An isoleucine sits on a strand of our target, a ubiquitin-like protein from Marseilleviridae, in the middle of a hydrophobic patch rimmed with charged side chains. Across that patch lies the third helix of a 70-residue minibinder.

Here is the target: MLSDEEKTKIHSILKRRFPERVAVIFYPFRGESYLSKEKFIIHKDTSFAHTMAEVRKYCPSGKTLTVVSSQKRRPLLMTKTMGELVQEHEDNDQILCLLYSEESTFGSFQESERL

And here is the starting binder: SEEEQREADRQFSRIAEEAFANDESPQPPIARLIEENSGASESLIFHMMSLLWDIIFQVARVYIEKEKNQ

Here is the predicted structure of the unmutated complex.
């Protein structure tokens, strides 16, 4: 995972060169990495649904892709923009860290799990 | 297309290698390459944004090391 020092420097670069974009990083949760690309820089107005449709192209056929925010361990609404999600789930406005897994169960996510 | 994505991979790698070999930032020529392809397919643009992330991460690591060695 990114250190605070790494986040600070990356944010300064993004703010200067790409102020309208959000950096998104997918980390595997409890399993092996299976996305062929896990890091993206996406326009802040892009919906999460659109982002996930593109990210799915880097997911092997037959693998399920379940995603929650790294910091809050909560699901993300597909209709939110990337910019809105960063503001809701992070302490910064340009770097969004997400966890992914084949399983729909994340430890701290148990209270929301039904079925 | 996959061929366009492979060509983007090659161009990003070449630009990054040349810039780092000359102790220069790869970001300006990468930004120009992205701008030159602004009319490209959405899939290609998304792929290029993944490549851009790797470049930004490398630049951040270089600056962090540089600051530690001052």
């Amino acid at each position: 995972m990114l250190s605070d020092e790494e986040k600070t420097k990356i944010h300064s670069i993004l703010k200067r060169r790409f102020p309208e974009r959000v950096a998104v990083i997918f980390y595997p949760f409890r399993g092996e990495s299976y996305l062929s690309k896990e890091k993206f820089i996406i326009h802040k107005d892009t919906s999460f649904a659109h982002t996930m449709a593109e990210v799915r192209k880097y997911c092997p056929s037959g693998k399920t892709l379940t995603v929650v925010s790294s910091q809050k361990r909560r699901p993300l609404l597909m209709t939110k923009t990337m910019g809105e999600l960063v503001q809701e789930h992070e302490d910064n406005d340009q770097i969004l860290c997400l966890l992914y897994s084949e399983e729909s169960t994340f430890g701290s996510f148990q209270e929301s799990e039904r079925l | 297309s996959e061929e366009e994505q492979r060509e983007a991979d090659r161009q990003f790698s070449r630009i990054a290698e040349e810039a780092f070999a000359n102790d220069e930032s790869p970001q300006p020529p990468i930004a120009r390459l992205i701008e030159e392809n602004s009319g490209a397919s959405e899939s290609l643009i998304f792929h290029m944004m993944s490549l851009l992330w790797d470049i930004i991460f490398q630049v951040a690591r270089v600056y962090i090391e540089k600051e530690k060695n001052q």

Every structure and every shift in binding here comes from computation, not experiment.

That isoleucine is Ile41, and the binder surrounds it with Met49, Leu52, Trp53 and Ile56. We compare each design with the baseline, the best so far, and its changes carry forward only if it scores higher. Changes always refer to the binder.

We begin with V59M and A60E, a predicted loss. In the baseline, Val59 rests on the target's Ile13, and Ala60 on its Lys9 and Ile10. The variant cannot be placed reliably. Glutamate may crowd a spot suited to alanine, but either change could be responsible.

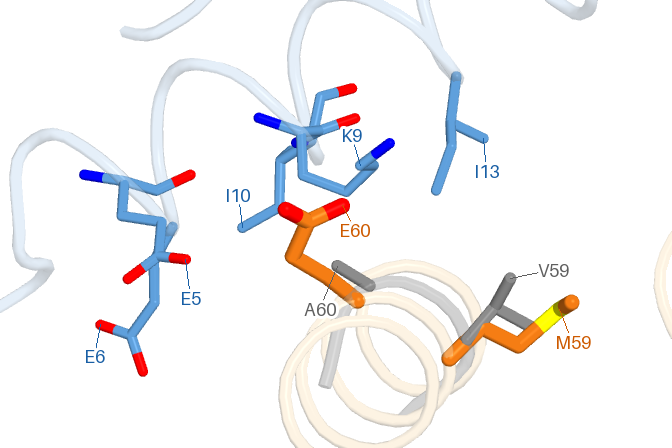
V59M and A60E are overlaid on the baseline pose near target Lys9, Ile10 and Ile13, with old side chains gray, new ones orange and target residues blue. The close-ups each come from a single predicted structure, whose polar contacts are dashed; some don't hold up in repeat predictions, and the text doesn't count them.

Q27R, in the second helix, scores below the baseline. Gln27 only grazes the target's Ile13 and Arg17. Repulsion between the arginines is plausible, though there is no dependable model to check.

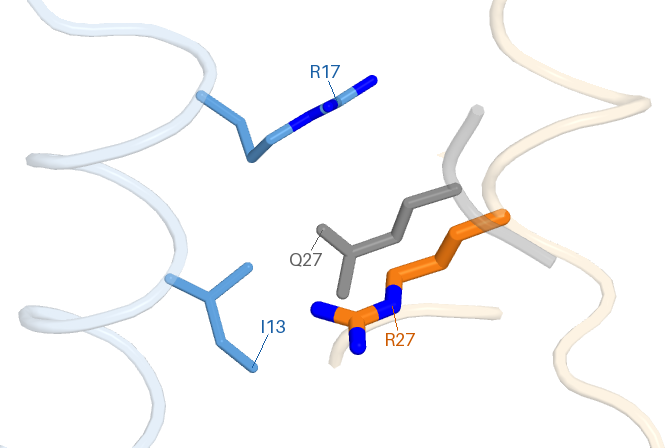
Q27R is shown beside target Ile13 and Arg17.

Pairing A60D with E67D is computed to be unfavorable. Aspartate puts a charge where Ala60 meets the target's Ile10, and shortening Glu67 might cost its salt bridge to the target's Lys9. With the pose uncertain, both remain guesses.

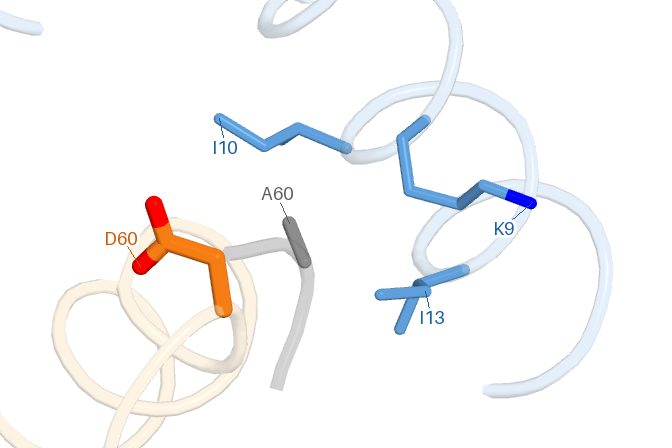
A60D is overlaid on the baseline pose near target Lys9, Ile10 and Ile13.

With M49V, we expect a weaker binder. Met49 lies against the target's Arg21 and Ile41. No trustworthy pose emerges, but valine is shorter and less comfortable in a helix, so it may fail to cover them.

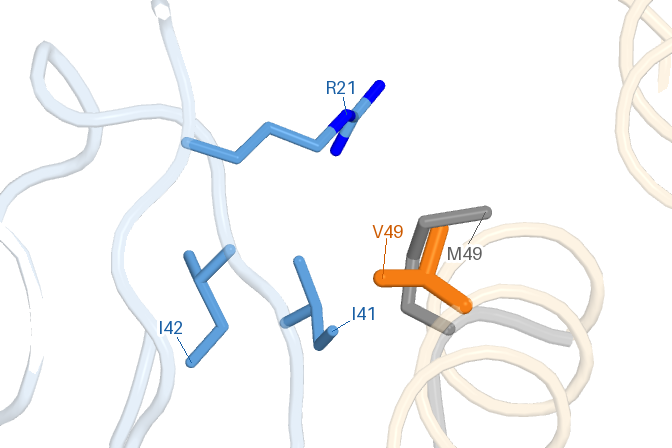
M49V is overlaid on the baseline pose near target Arg21 and Ile41.

F46Y with M49R gives a predicted loss. Phe46 normally nestles among the target's Phe40, Ile42, Thr51 and Glu54, and the variant's placement is unresolved. Arg49 would bring a like charge toward the target's Arg21, although we cannot separate that from the added hydroxyl at position 46.

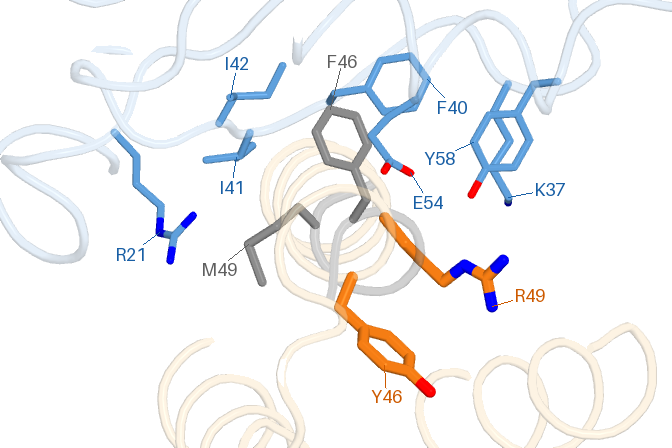
F46Y and M49R are overlaid on the baseline pose near target Arg21, Phe40, Ile41 and Glu54.

Now take M49Y with W53F, which scores far above the baseline. Tyr49 keeps methionine's partners, reaches the target's Phe18 and hydrogen bonds to its Arg21. Phe53 gives up tryptophan's contact with the target's Leu2 but stays against Ile10, Ala23, Ile25, Lys39 and Ile41. Elsewhere, binder Ser43 gains a hydrogen bond to target Glu54, and binder Asp54 a salt bridge to target Lys37. Tyrosine's ring and hydroxyl seem well matched to a partly greasy, partly polar spot, but the credit belongs to the pair. Both carry forward.

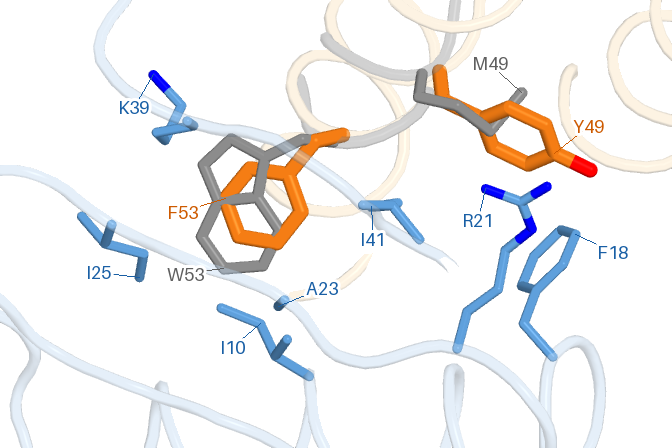
M49Y and W53F are shown among target Phe18, Arg21, Ile25 and Ile41.

P28E is computed to be favorable. Proline hardly reaches the target's Arg17, whereas glutamate lies along it and forms a salt bridge. The binder's Glu35 now pairs with that arginine too. Matching the charge probably outweighs a lost contact between binder Ile56 and target Phe18, and Glu28 joins the baseline.

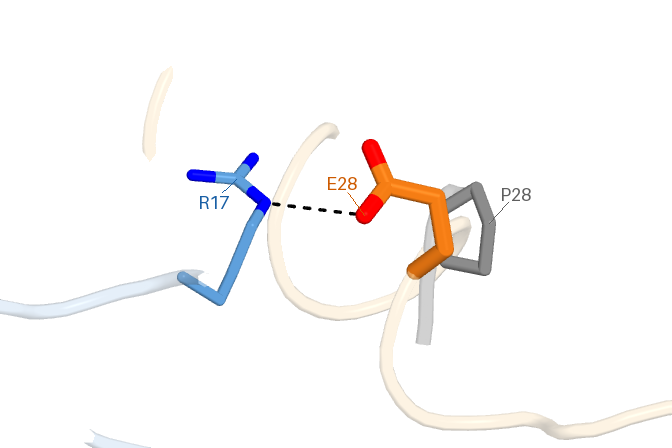
P28E is shown beside target Arg17.

Q5W and F46N together bring a large predicted loss. Trp5 leans on the target's Tyr58, which glutamine only brushed. But Phe46 in this baseline touches the target's Phe40, Ile42, Glu54, Val55 and Tyr58, and Asn46 retains only Glu54. Binder Ser43 also loses its hydrogen bond to that glutamate. The likeliest cause is a small polar residue leaving hydrophobic surface uncovered.

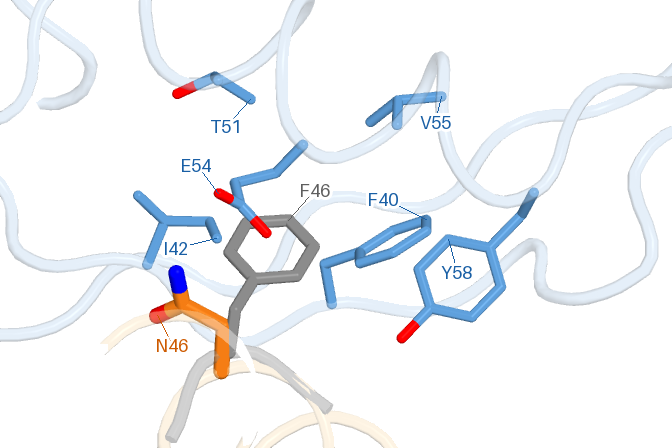
F46N is shown with target Phe40, Ile42, Glu54 and Tyr58.

The design carrying I56M and A60K scores far below the baseline. Ile56 sits on the target's Ile10 and Ile13, while Ala60 skims its Lys9 and Ile10. The variant has no reliable pose. Lysine could be repelled by the target's Lys9, or methionine could fit less snugly.

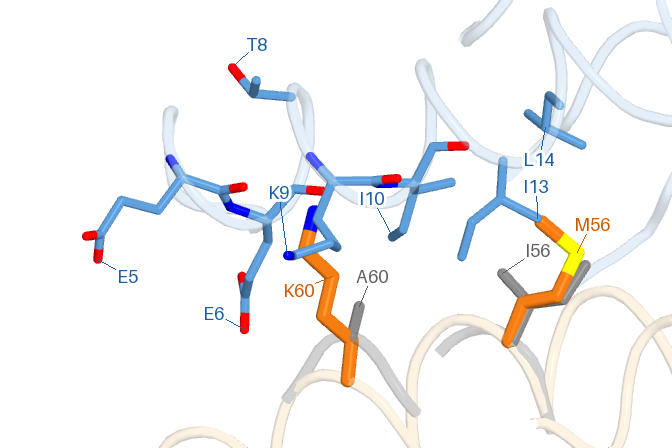
I56M and A60K are overlaid on the baseline pose near target Lys9, Ile10 and Ile13.

Combine F46I with I64S, and we expect a much weaker binder. The whole binder shifts, taking Ile46 away from phenylalanine's patch to the target's Phe18, Arg21 and Ile41. Ser64 finds no lasting partner where isoleucine met the target's Glu5 and Glu6, and binder Glu28 loses its salt bridge. Trimming hydrophobic side chains at both ends of the helix may let it slide.

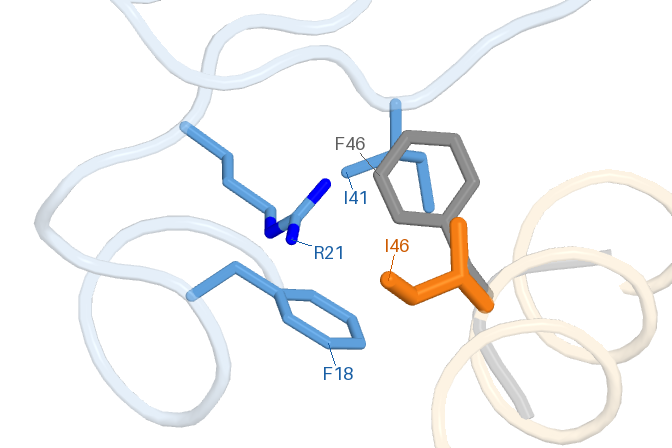
F46I is shown near target Phe18, Arg21 and Ile41, with the old binder overlaid on the new pose.

F46W alone scores about level with the baseline. Tryptophan holds the target's Phe40, Ile42 and Glu54, trading Val55 and Tyr58 for Thr51. Nearby hydrogen bonds are both lost and gained, perhaps cancelling out. We keep Phe46.

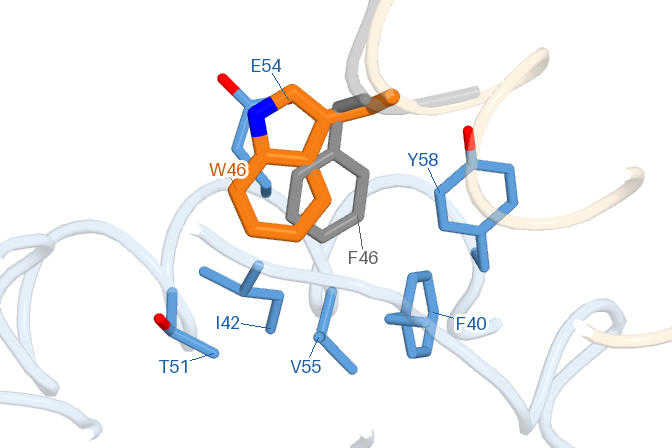
F46W is shown with target Phe40, Ile42, Thr51 and Glu54.

F46P is computed to be strongly unfavorable. We have no credible pose to inspect, but proline removes the aromatic ring and lacks the backbone hydrogen that helices use for bonding, so both packing and helix shape may suffer.

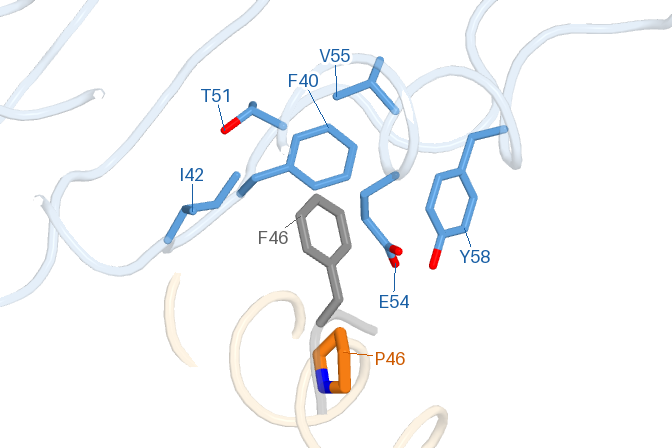
F46P is shown with target Phe40, Ile42, Val55 and Tyr58.

Next come F57L and Y63E, a predicted gain. Leu57 keeps the target's Leu2 and Lys39 while releasing Ile10. Glu63 forms a salt bridge with the target's Lys9, where tyrosine simply rested. Binder Ile56 and Val59 also regain target Phe18 and Ile13, respectively. The charge pair or a better seated helix could explain the result, and both changes stay.

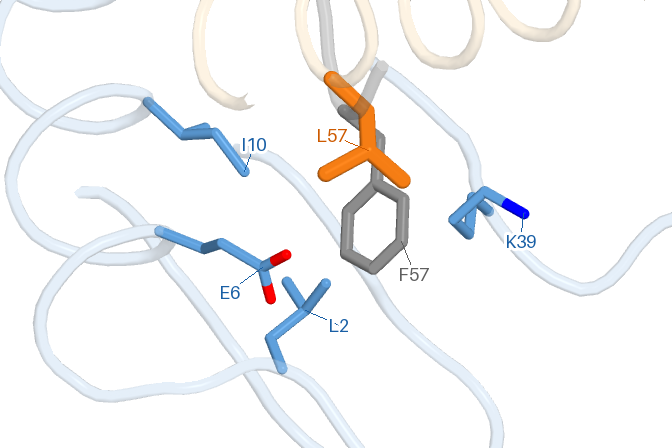
F57L is shown with target Leu2, Glu6, Ile10 and Lys39.

Q5F leaves predicted binding essentially unchanged. Like glutamine, phenylalanine makes only glancing contact with the target's Tyr58, suggesting a peripheral position. Gln5 remains.

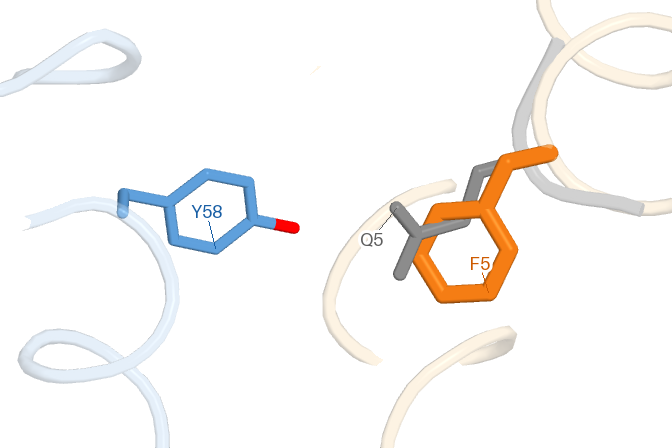
Q5F is shown near target Tyr58.

With F46M, the design scores about the same as the baseline. Methionine holds only the target's Ile42 and Glu54, and binder Ser43 and His47 lose hydrogen bonds. New contacts, including a hydrogen bond from binder Glu42 to target His50, may compensate, though the contacts do not clearly explain the tie. Phe46 stays.

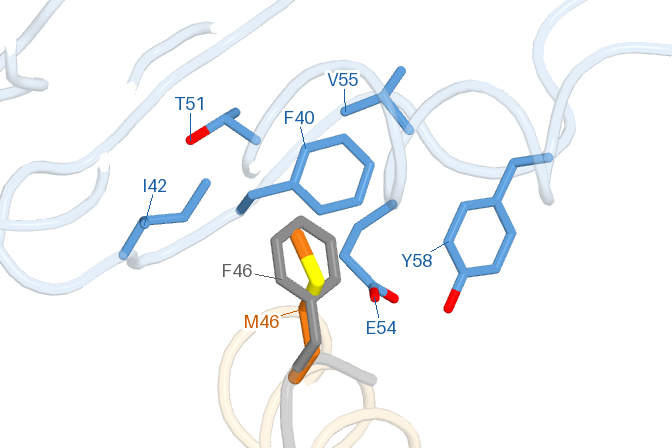
F46M is shown with target Phe40, Ile42 and Glu54.

Q27V is expected to make a stronger binder. Glutamine scarcely meets the target's Ile13 and Arg16, whereas valine settles onto its Ile13 and Phe18. Binder Leu57 also picks up target Glu6. A compact nonpolar side chain appears to suit this greasy spot, which also fits arginine's earlier predicted loss. We keep Val27.

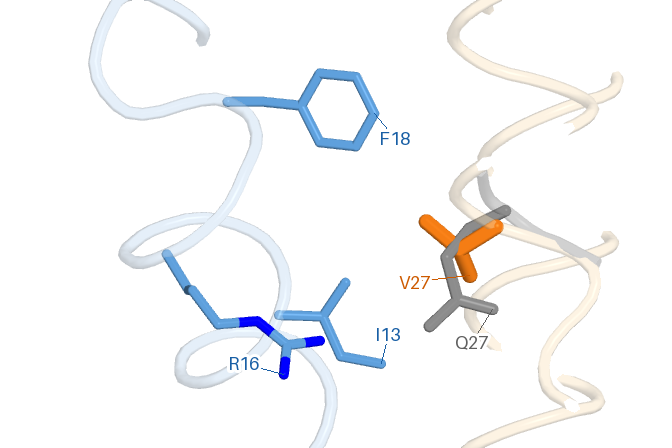
Q27V is shown with target Ile13, Arg16 and Phe18.

That makes the best design of the series the one carrying Q27V, P28E, M49Y, W53F, F57L and Y63E. It scores far above the start, and its interface is modelled with confidence.

Here is its sequence: SEEEQREADRQFSRIAEEAFANDESPVEPIARLIEENSGASESLIFHMYSLLFDIILQVARVEIEKEKNQ

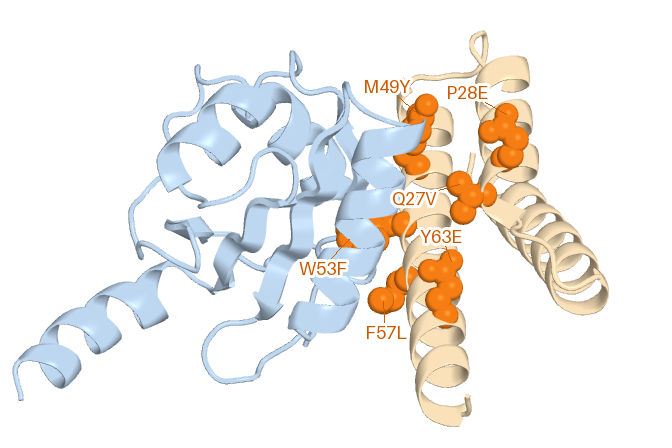
The final complex has the target in pale blue and the binder in pale orange, with side chains that differ from the start as orange spheres.

So what does this target want? The predictions favor a helix with a hydrophobic face over the target's Ile41, Phe18, Ile10 and Ile13, supplied here by Tyr49, Leu52, Phe53 and Ile56 and extended by Val27 from the neighboring helix. At binder position 46 they favor a sizeable hydrophobic side chain, with phenylalanine, tryptophan and methionine about equal.

Around that core, they favor acids facing the target's bases: Glu28 and Glu35 toward Arg17, Asp54 toward Lys37 and Lys39, and Glu67 toward Lys9. Glu63 is less certain, since it arrives with Leu57 and its salt bridge is not seen in the final model. Tyr49 and Phe53 are likewise supported only as a pair.

In the binder, the predictions argue against proline at 46, valine at 49 and arginine at 27. More tentatively, because these changes never come alone, they also argue against asparagine or isoleucine at 46, arginine at 49, and a charge of either sign in place of the small Ala60.